How does a nanobody grip a surface that is part greasy and part polar? This site on a HesB-like domain-containing protein mixes leucines and prolines with histidines, an arginine and loop backbone. A binder has to cover the hydrocarbon without leaving buried polar groups short of partners.

Target sequence: MGAILQITAAAAAELGRQASVAGTPGLMHLDLQHGHCEKHVIRLQPGHLSGRPVARADGVTLHAPEPQIELLQGLTLDYRSDISGGGFLILSSDQVRCCACGSAFSRH

Starting nanobody: ELQLVESGGGLVQAGGSLTVSCAASGRTISNSAMGWSRQAPGKERELVAVIEDDGYTNYADTVKGRFTISRDNAKNTLYLQMNSLKPEDTAMYYCAADSPDDYDAEYWGQGTQVTVSG

Predicted structure:
Amino acid sequence: MGAILQITAAAAAELGRQASVAGTPGLMHLDLQHGHCEKHVIRLQPGHLSGRPVARADGVTLHAPEPQIELLQGLTLDYRSDISGGGFLILSSDQVRCCACGSAFSRH
Amino acid sequence: ELQLVESGGGLVQAGGSLTVSCAASGRTISNSAMGWSRQAPGKERELVAVIEDDGYTNYADTVKGRFTISRDNAKNTLYLQMNSLKPEDTAMYYCAADSPDDYDAEYWGQGTQVTVSG
């Protein structure tokens, strides 16, 4: 089975930086919270946090809670440092509708 | 219930090598993420190495290239091979399962002391 979720080079770099600063090198966790504009808001935290691996890139393993893995299938995680506030976002696609706020999505 | 017992610590001279072990009982560790952390007196605990359930490994920059984490599923035992030891590696070494970056004491062993004299 290939990767559940895709990570752009920009996202992998920022994930790696945050993991290193937090003392959990190469370990990041993504979970989904209830969103206001779309169903799901992403939250990135350093560490393994009892998650399952869902993506690997550039020496970073991204983990997610087992119950949420299906919702992450086929998504692409990106990072923009040059947008207002900066942050992680899910890229829009045929399957995925994204909020103008950048960090929320729903599946179509 | 999972129990973890660290062993193999001791006194070693700088530049030397030492292997510490973590024997697991009560549950198999073959499908678990496992890790080693360490704590020197007066310092915060730091994550040293992680091995994922599929065998992928991650290391702190301070030990990368010198330390190797491994797992023997037949013996239900986690290892940390420490080479090119330095006095700053002196610490109590702890193993943990499932969430190796979570330092709550219930899910880590009592530790094994490694002392590197210079």

All structures and binding outcomes here are computed predictions, and none is measured. Residues are numbered sequentially along each chain, without an antibody numbering scheme. Each candidate carries mutations in the binder and is compared with its parent, the best design so far.

## Candidate 1

Problem: Say whether Y56D/D101L, in CDR2 and CDR3, raises predicted binding.

Solution: It doesn't; it lowers it. In the parent, Tyr56 lies against target Arg56, while Asp101 touches target Thr24, Gly47 and His48 and hydrogen-bonds to the His48 backbone. The candidate has no reliable pose. Losing either the aromatic face or the hydrogen bond could be responsible.

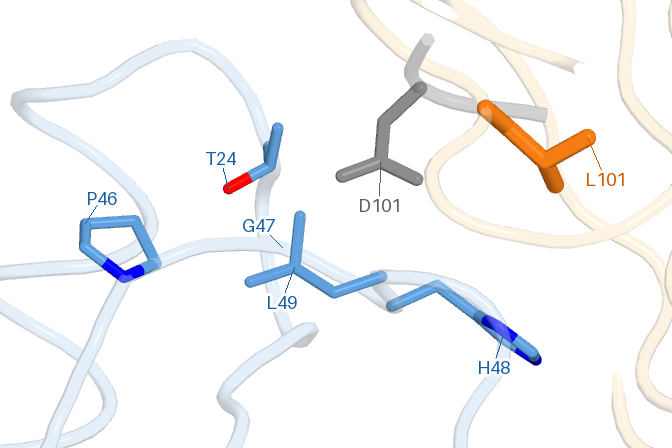
D101L laid onto the parent's pose near target Thr24, Gly47 and His48, with the old side chain gray, the new one orange and target residues blue. Throughout, dashed lines are the polar contacts of just the one model drawn; the description keeps to bonds found in a majority of the models.

## Candidate 2

Problem: How would you describe the impact of A33L, in CDR1, on predicted binding?

Solution: Positive, and this becomes the parent. Both alanine and leucine touch target His48, but the longer side chain probably fills the space better. Elsewhere, binder Leu47 reaches target Pro25 and binder Asp101 reaches target Leu27. The gain comes despite lost hydrogen bonds from binder Glu52 to target His48 and from binder Ser99 to the target Ser50 backbone.

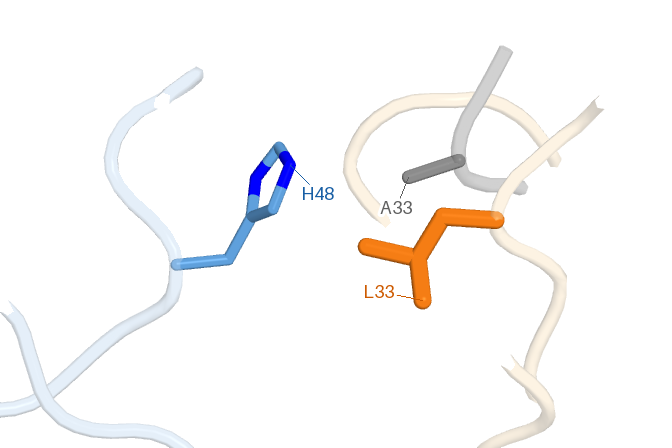
A33L beside target His48.

## Candidate 3

Problem: Does E52F, in CDR2, improve complementarity with the target?

Solution: No, predicted binding worsens sharply. Glu52 hydrogen-bonds to target His63, and with phenylalanine no dependable complex emerges. The ring cannot replace that bond and may also crowd the site.

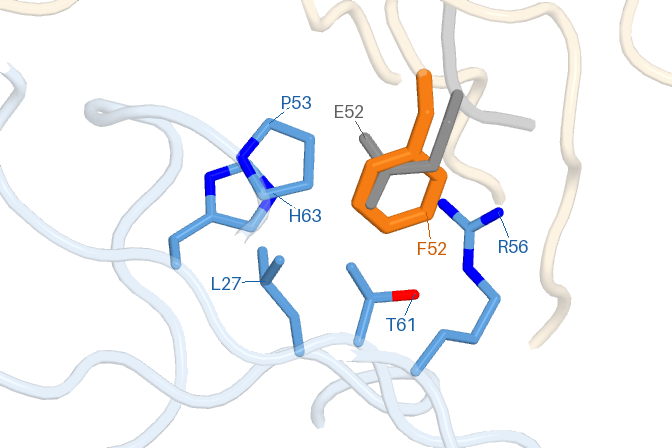
E52F among target Leu27, Thr61 and His63.

## Candidate 4

Problem: Say whether E52N/Y56A, both in CDR2, raises predicted binding.

Solution: It doesn't; it lowers it greatly. The parent's Glu52 bonds to target His63 and its Tyr56 rests on target Arg56, whereas the candidate's placement is uncertain. Asparagine may be too short to reach the histidine, and alanine too small to cover the arginine, but the two effects cannot be separated.

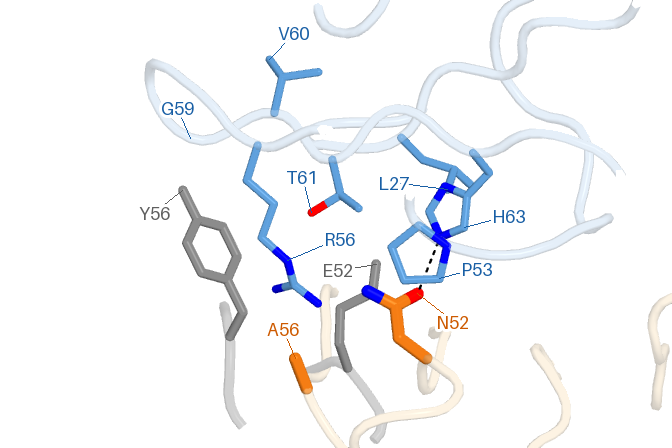
E52N/Y56A near target Arg56, Thr61 and His63.

## Candidate 5

Problem: What impact on binding would you expect from Y56F?

Solution: Negative, most likely. Phenylalanine keeps the ring against target Arg56 and lacks only the hydroxyl. That suggests the hydroxyl is useful in this parent, though the unchanged contact does not show why.

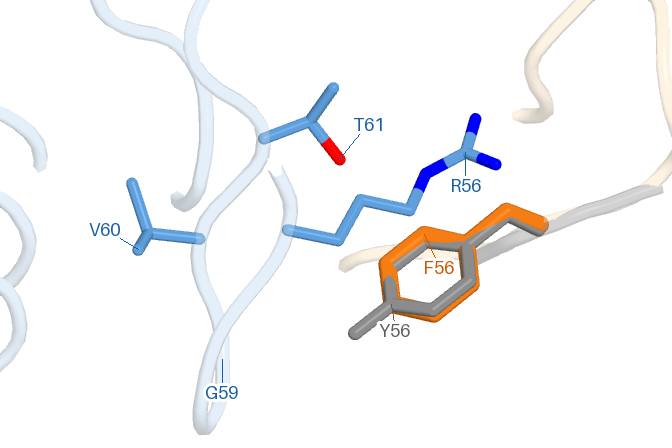
Y56F beside target Arg56 and Gly59.

## Candidate 6

Problem: Does D54A, in CDR2, make a better match to the target?

Solution: No, modelled binding is far worse. Asp54 forms a salt bridge with target Arg56, and the alanine variant finds no convincing pose. A negative charge opposite this arginine appears to anchor the loop.

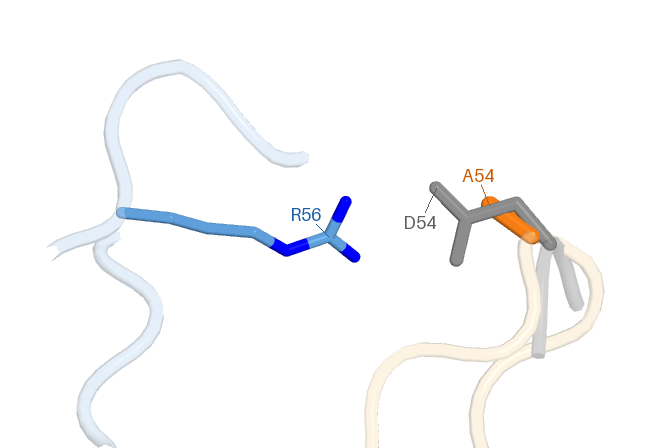
D54A laid onto the parent's pose beside target Arg56.

## Candidate 7

Problem: Say whether N58Y, in CDR2, strengthens predicted binding.

Solution: It doesn't; it weakens it severely. Asn58 sits against target Gly26, and with tyrosine the binder cannot be placed with confidence. A contact with glycine means a close approach to the backbone, which probably leaves too little room for a large ring.

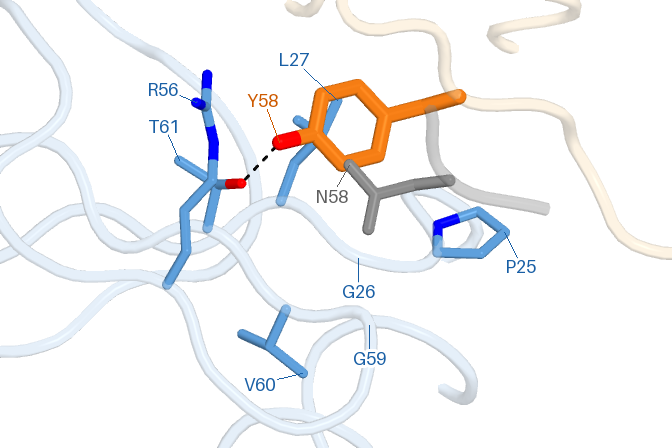
N58Y near target Pro25, Gly26 and Leu27.

## Candidate 8

Problem: How would you describe the effect of Y59N, in CDR2, on modelled binding?

Solution: Positive, and the mutation joins A33L in the parent. Tyrosine and asparagine both merely graze target Pro25, so the contacts do not explain the gain.

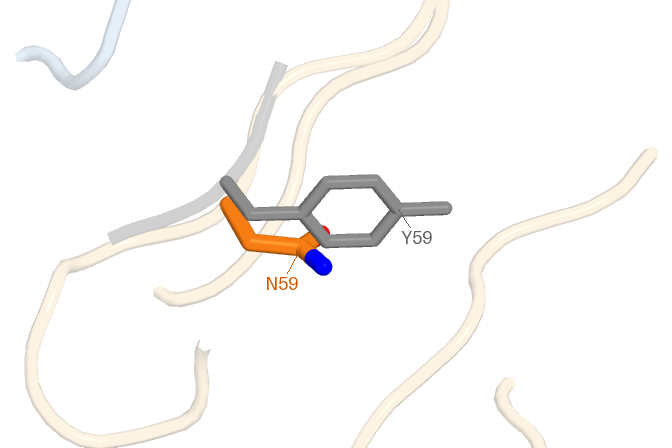
Y59N, with no target residue near enough to draw.

## Candidate 9

Problem: Does Y56G improve the fit at the interface?

Solution: No, predicted binding falls steeply. Glycine removes the side chain that lies on target Arg56, and the pose becomes unreliable. The missing ring is a likely cause, and extra flexibility in CDR2 may add to the cost.

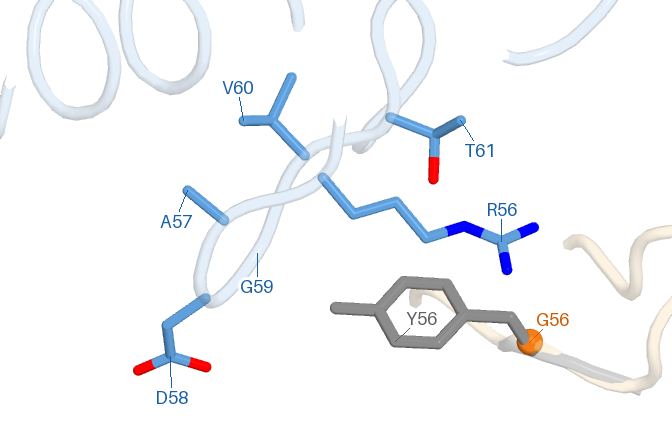
Y56G laid onto the parent's pose near target Arg56 and Gly59.

## Candidate 10

Problem: Say whether Y56F raises predicted binding now that the parent carries Asn59.

Solution: It doesn't; it lowers it. Phe56 keeps the contact with target Arg56 and adds Gly59, but the binder shifts. Its Leu33 moves from target His48 to Leu49, its Asp61 loses a hydrogen bond to target Ser20, and its Asp101 leaves target Thr24. New contacts, including a hydrogen bond from binder Asn58 to the target Gly59 backbone, apparently do not compensate.

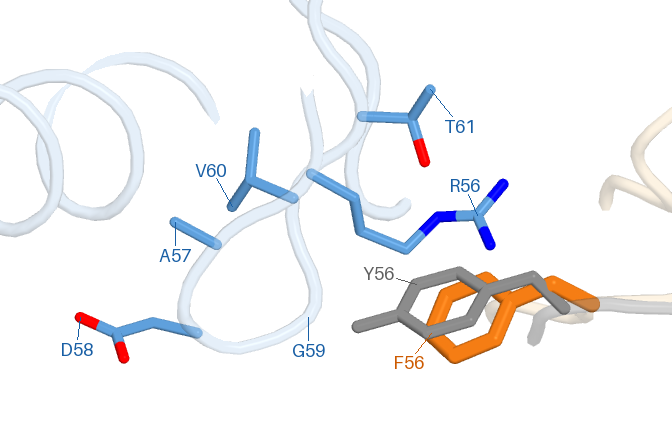
Y56F near target Arg56, Gly59 and Thr61.

## Candidate 11

Problem: What is the impact of L33A/D101E, in CDR1 and CDR3, on predicted binding?

Solution: Strongly negative. In the parent, Leu33 meets target His48, while Asp101 bonds to that residue's backbone and touches target Thr24 and Leu27. The candidate has no settled pose. L33A undoes an earlier gain, and the longer glutamate may misplace the carboxylate, but the share of each is unknown.

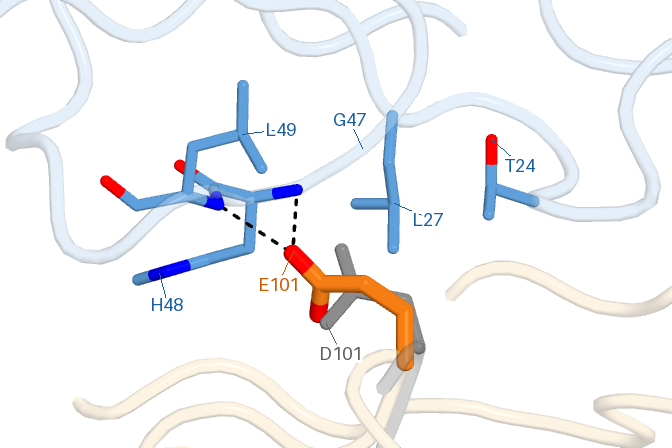
D101E near target Thr24, Leu27 and His48.

## Candidate 12

Problem: Does E52F improve complementarity in the parent with Asn59?

Solution: No, computed binding is again much worse. The hydrogen bond from Glu52 to target His63 is no longer possible, and no trustworthy pose remains. The same result in two parents suggests that this position needs a polar partner for the histidine.

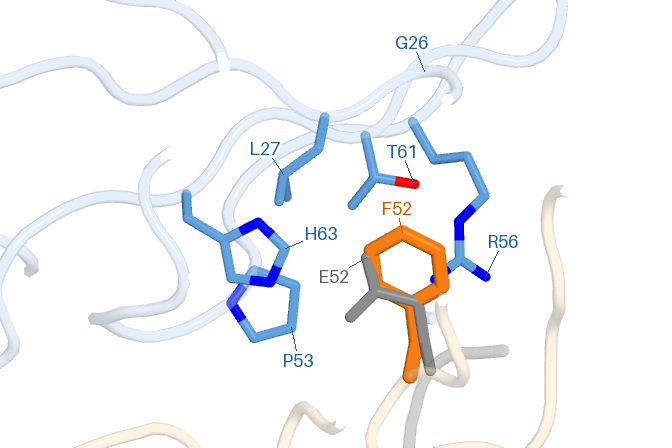
E52F near target Leu27, Arg56 and His63.

## Candidate 13

Problem: Say whether D53W, in CDR2, raises predicted binding.

Solution: It does, and it is carried forward with A33L/Y59N. Asp53 makes no consistent contact, whereas Trp53 lies against target Pro53 and Arg56. Binder Leu33 also gains target Leu27. The broad indole plausibly suits both the proline ring and the arginine's flat, charged end, adding contact from a previously idle position.

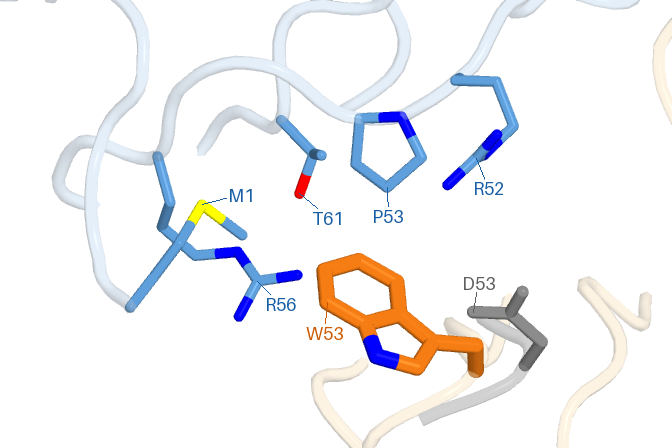
D53W beside target Met1, Pro53 and Arg56.

## Candidate 14

Problem: How would you describe the impact of S99N/A105S, both in CDR3, on predicted binding?

Solution: Positive, and both mutations enter the parent. Ser99 skims target His48 and Ser50, while Asn99 skims Leu49. Ala105 has no lasting contact, while Ser105 just brushes target Leu49 and Ser50.

The pose also shifts. Binder Leu33 trades target His48 for Leu49, Ser50 and His63, and hydrogen bonds are lost from binder Tyr56 to the target Gly59 backbone and from binder Asp61 to target Ser20. The benefit may come from this reseating, and neither mutation can be credited alone.

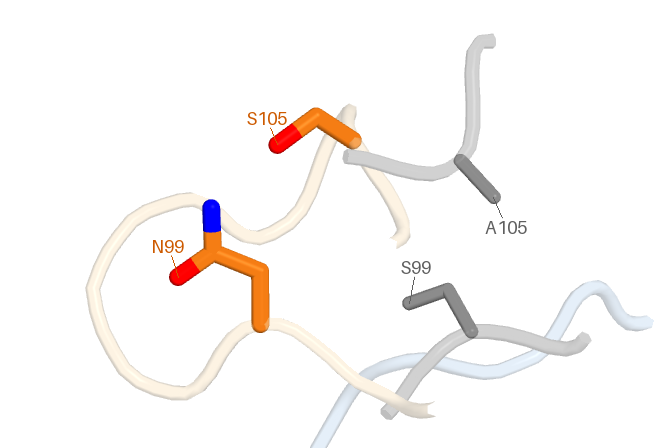
S99N/A105S, with the old binder laid onto the new pose and no target residue near enough to draw.

## Candidate 15

Problem: Does L33W, in CDR1, improve the fit to the target?

Solution: No, expected binding drops a long way. Leu33 nestles among target Leu27, Leu49, Ser50 and His63, and the tryptophan variant has no credible pose. A space that favors leucine over alanine probably cannot hold an indole.

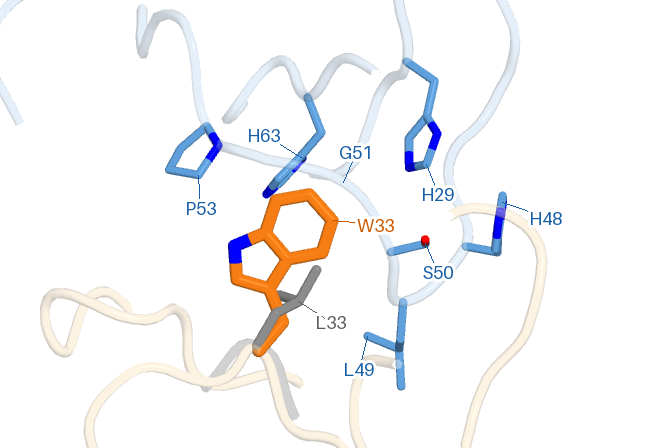
L33W laid onto the parent's pose near target Leu49, Ser50 and His63.

## Candidate 16

Problem: Say whether N59L, in CDR2, raises predicted binding.

Solution: It doesn't; predicted binding is about flat, and the parent keeps Asn59. Leucine, like asparagine, makes only glancing contact with target Pro25. With so little contact, polarity seems to matter little between these similarly sized residues.

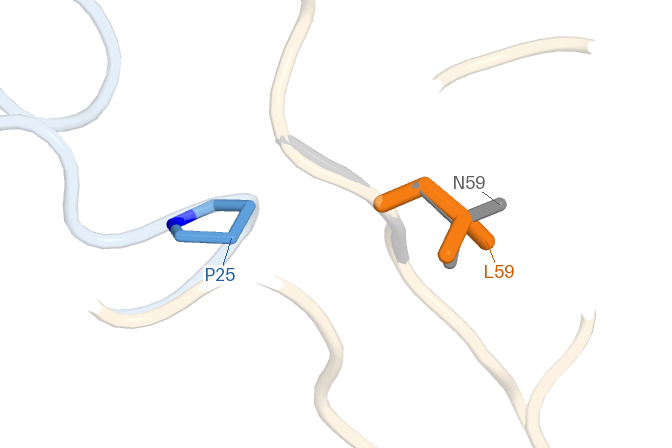
N59L beside target Pro25.

## Candidate 17

Problem: What impact on binding would you expect from Y56F in the parent that now includes D53W/S99N/A105S?

Solution: Negligible, most likely, so the parent keeps Tyr56. Either ring touches target Arg56 and Gly59, and binder Tyr103 gains a contact with target Ala64. The hydroxyl may matter less in the shifted pose, where Tyr56 has already lost its hydrogen bond to the target. The cost of a mutation can depend on the parent that receives it.

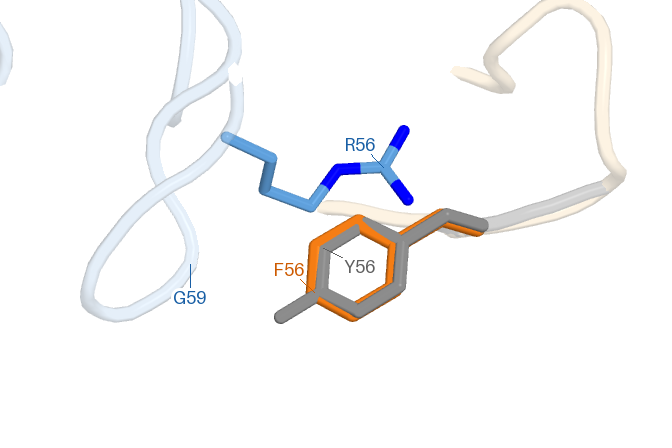
Y56F against target Arg56 and Gly59.

## What this target wants

The best design is candidate 14, which carries A33L/D53W/Y59N/S99N/A105S. It has a confidently modelled interface and is predicted to bind far better than the start.

Final sequence: ELQLVESGGGLVQAGGSLTVSCAASGRTISNSLMGWSRQAPGKERELVAVIEWDGYTNNADTVKGRFTISRDNAKNTLYLQMNSLKPEDTAMYYCAADNPDDYDSEYWGQGTQVTVSG

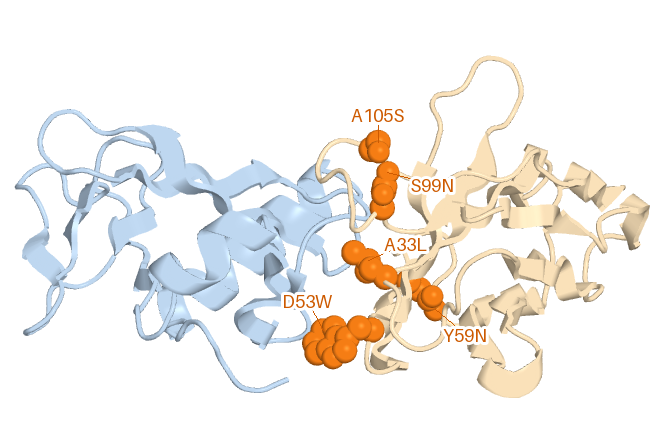
The final complex, with the target pale blue, the binder pale orange and the side chains that differ from the start as orange spheres.

The predictions favor a CDR2 that surrounds target Arg56 with an acid and two aromatic rings. Binder Asp54 supplies the salt bridge, Tyr56 covers target Arg56 and Gly59, and Trp53 spans target Met1, Pro53 and Arg56. Tyrosine is the safer ring at binder position 56, since phenylalanine matches it only in the final background. Nearby, the models prefer binder Glu52 to hydrogen-bond with target His63, and a compact Asn58 to fit against target Pro25 and Gly26 while bonding to the Gly59 backbone.

In CDR1, they favor a medium-sized hydrophobic residue, Leu33, which shares target Leu27 and Leu49 with binder Val50. In CDR3, Tyr103 hydrogen-bonds to target His29 and, through backbone, to His48 and Ser50, while Glu106 bonds to the target Leu49 backbone. Neither of these two binder residues is varied, so their importance is inferred from the structure alone.

The predictions disfavor bulky rings at binder positions 33, 52 and 58, removal of the charge at 54, and loss of the ring at 56. Replacing binder Asp101 also calls for caution, although it is changed only alongside other mutations.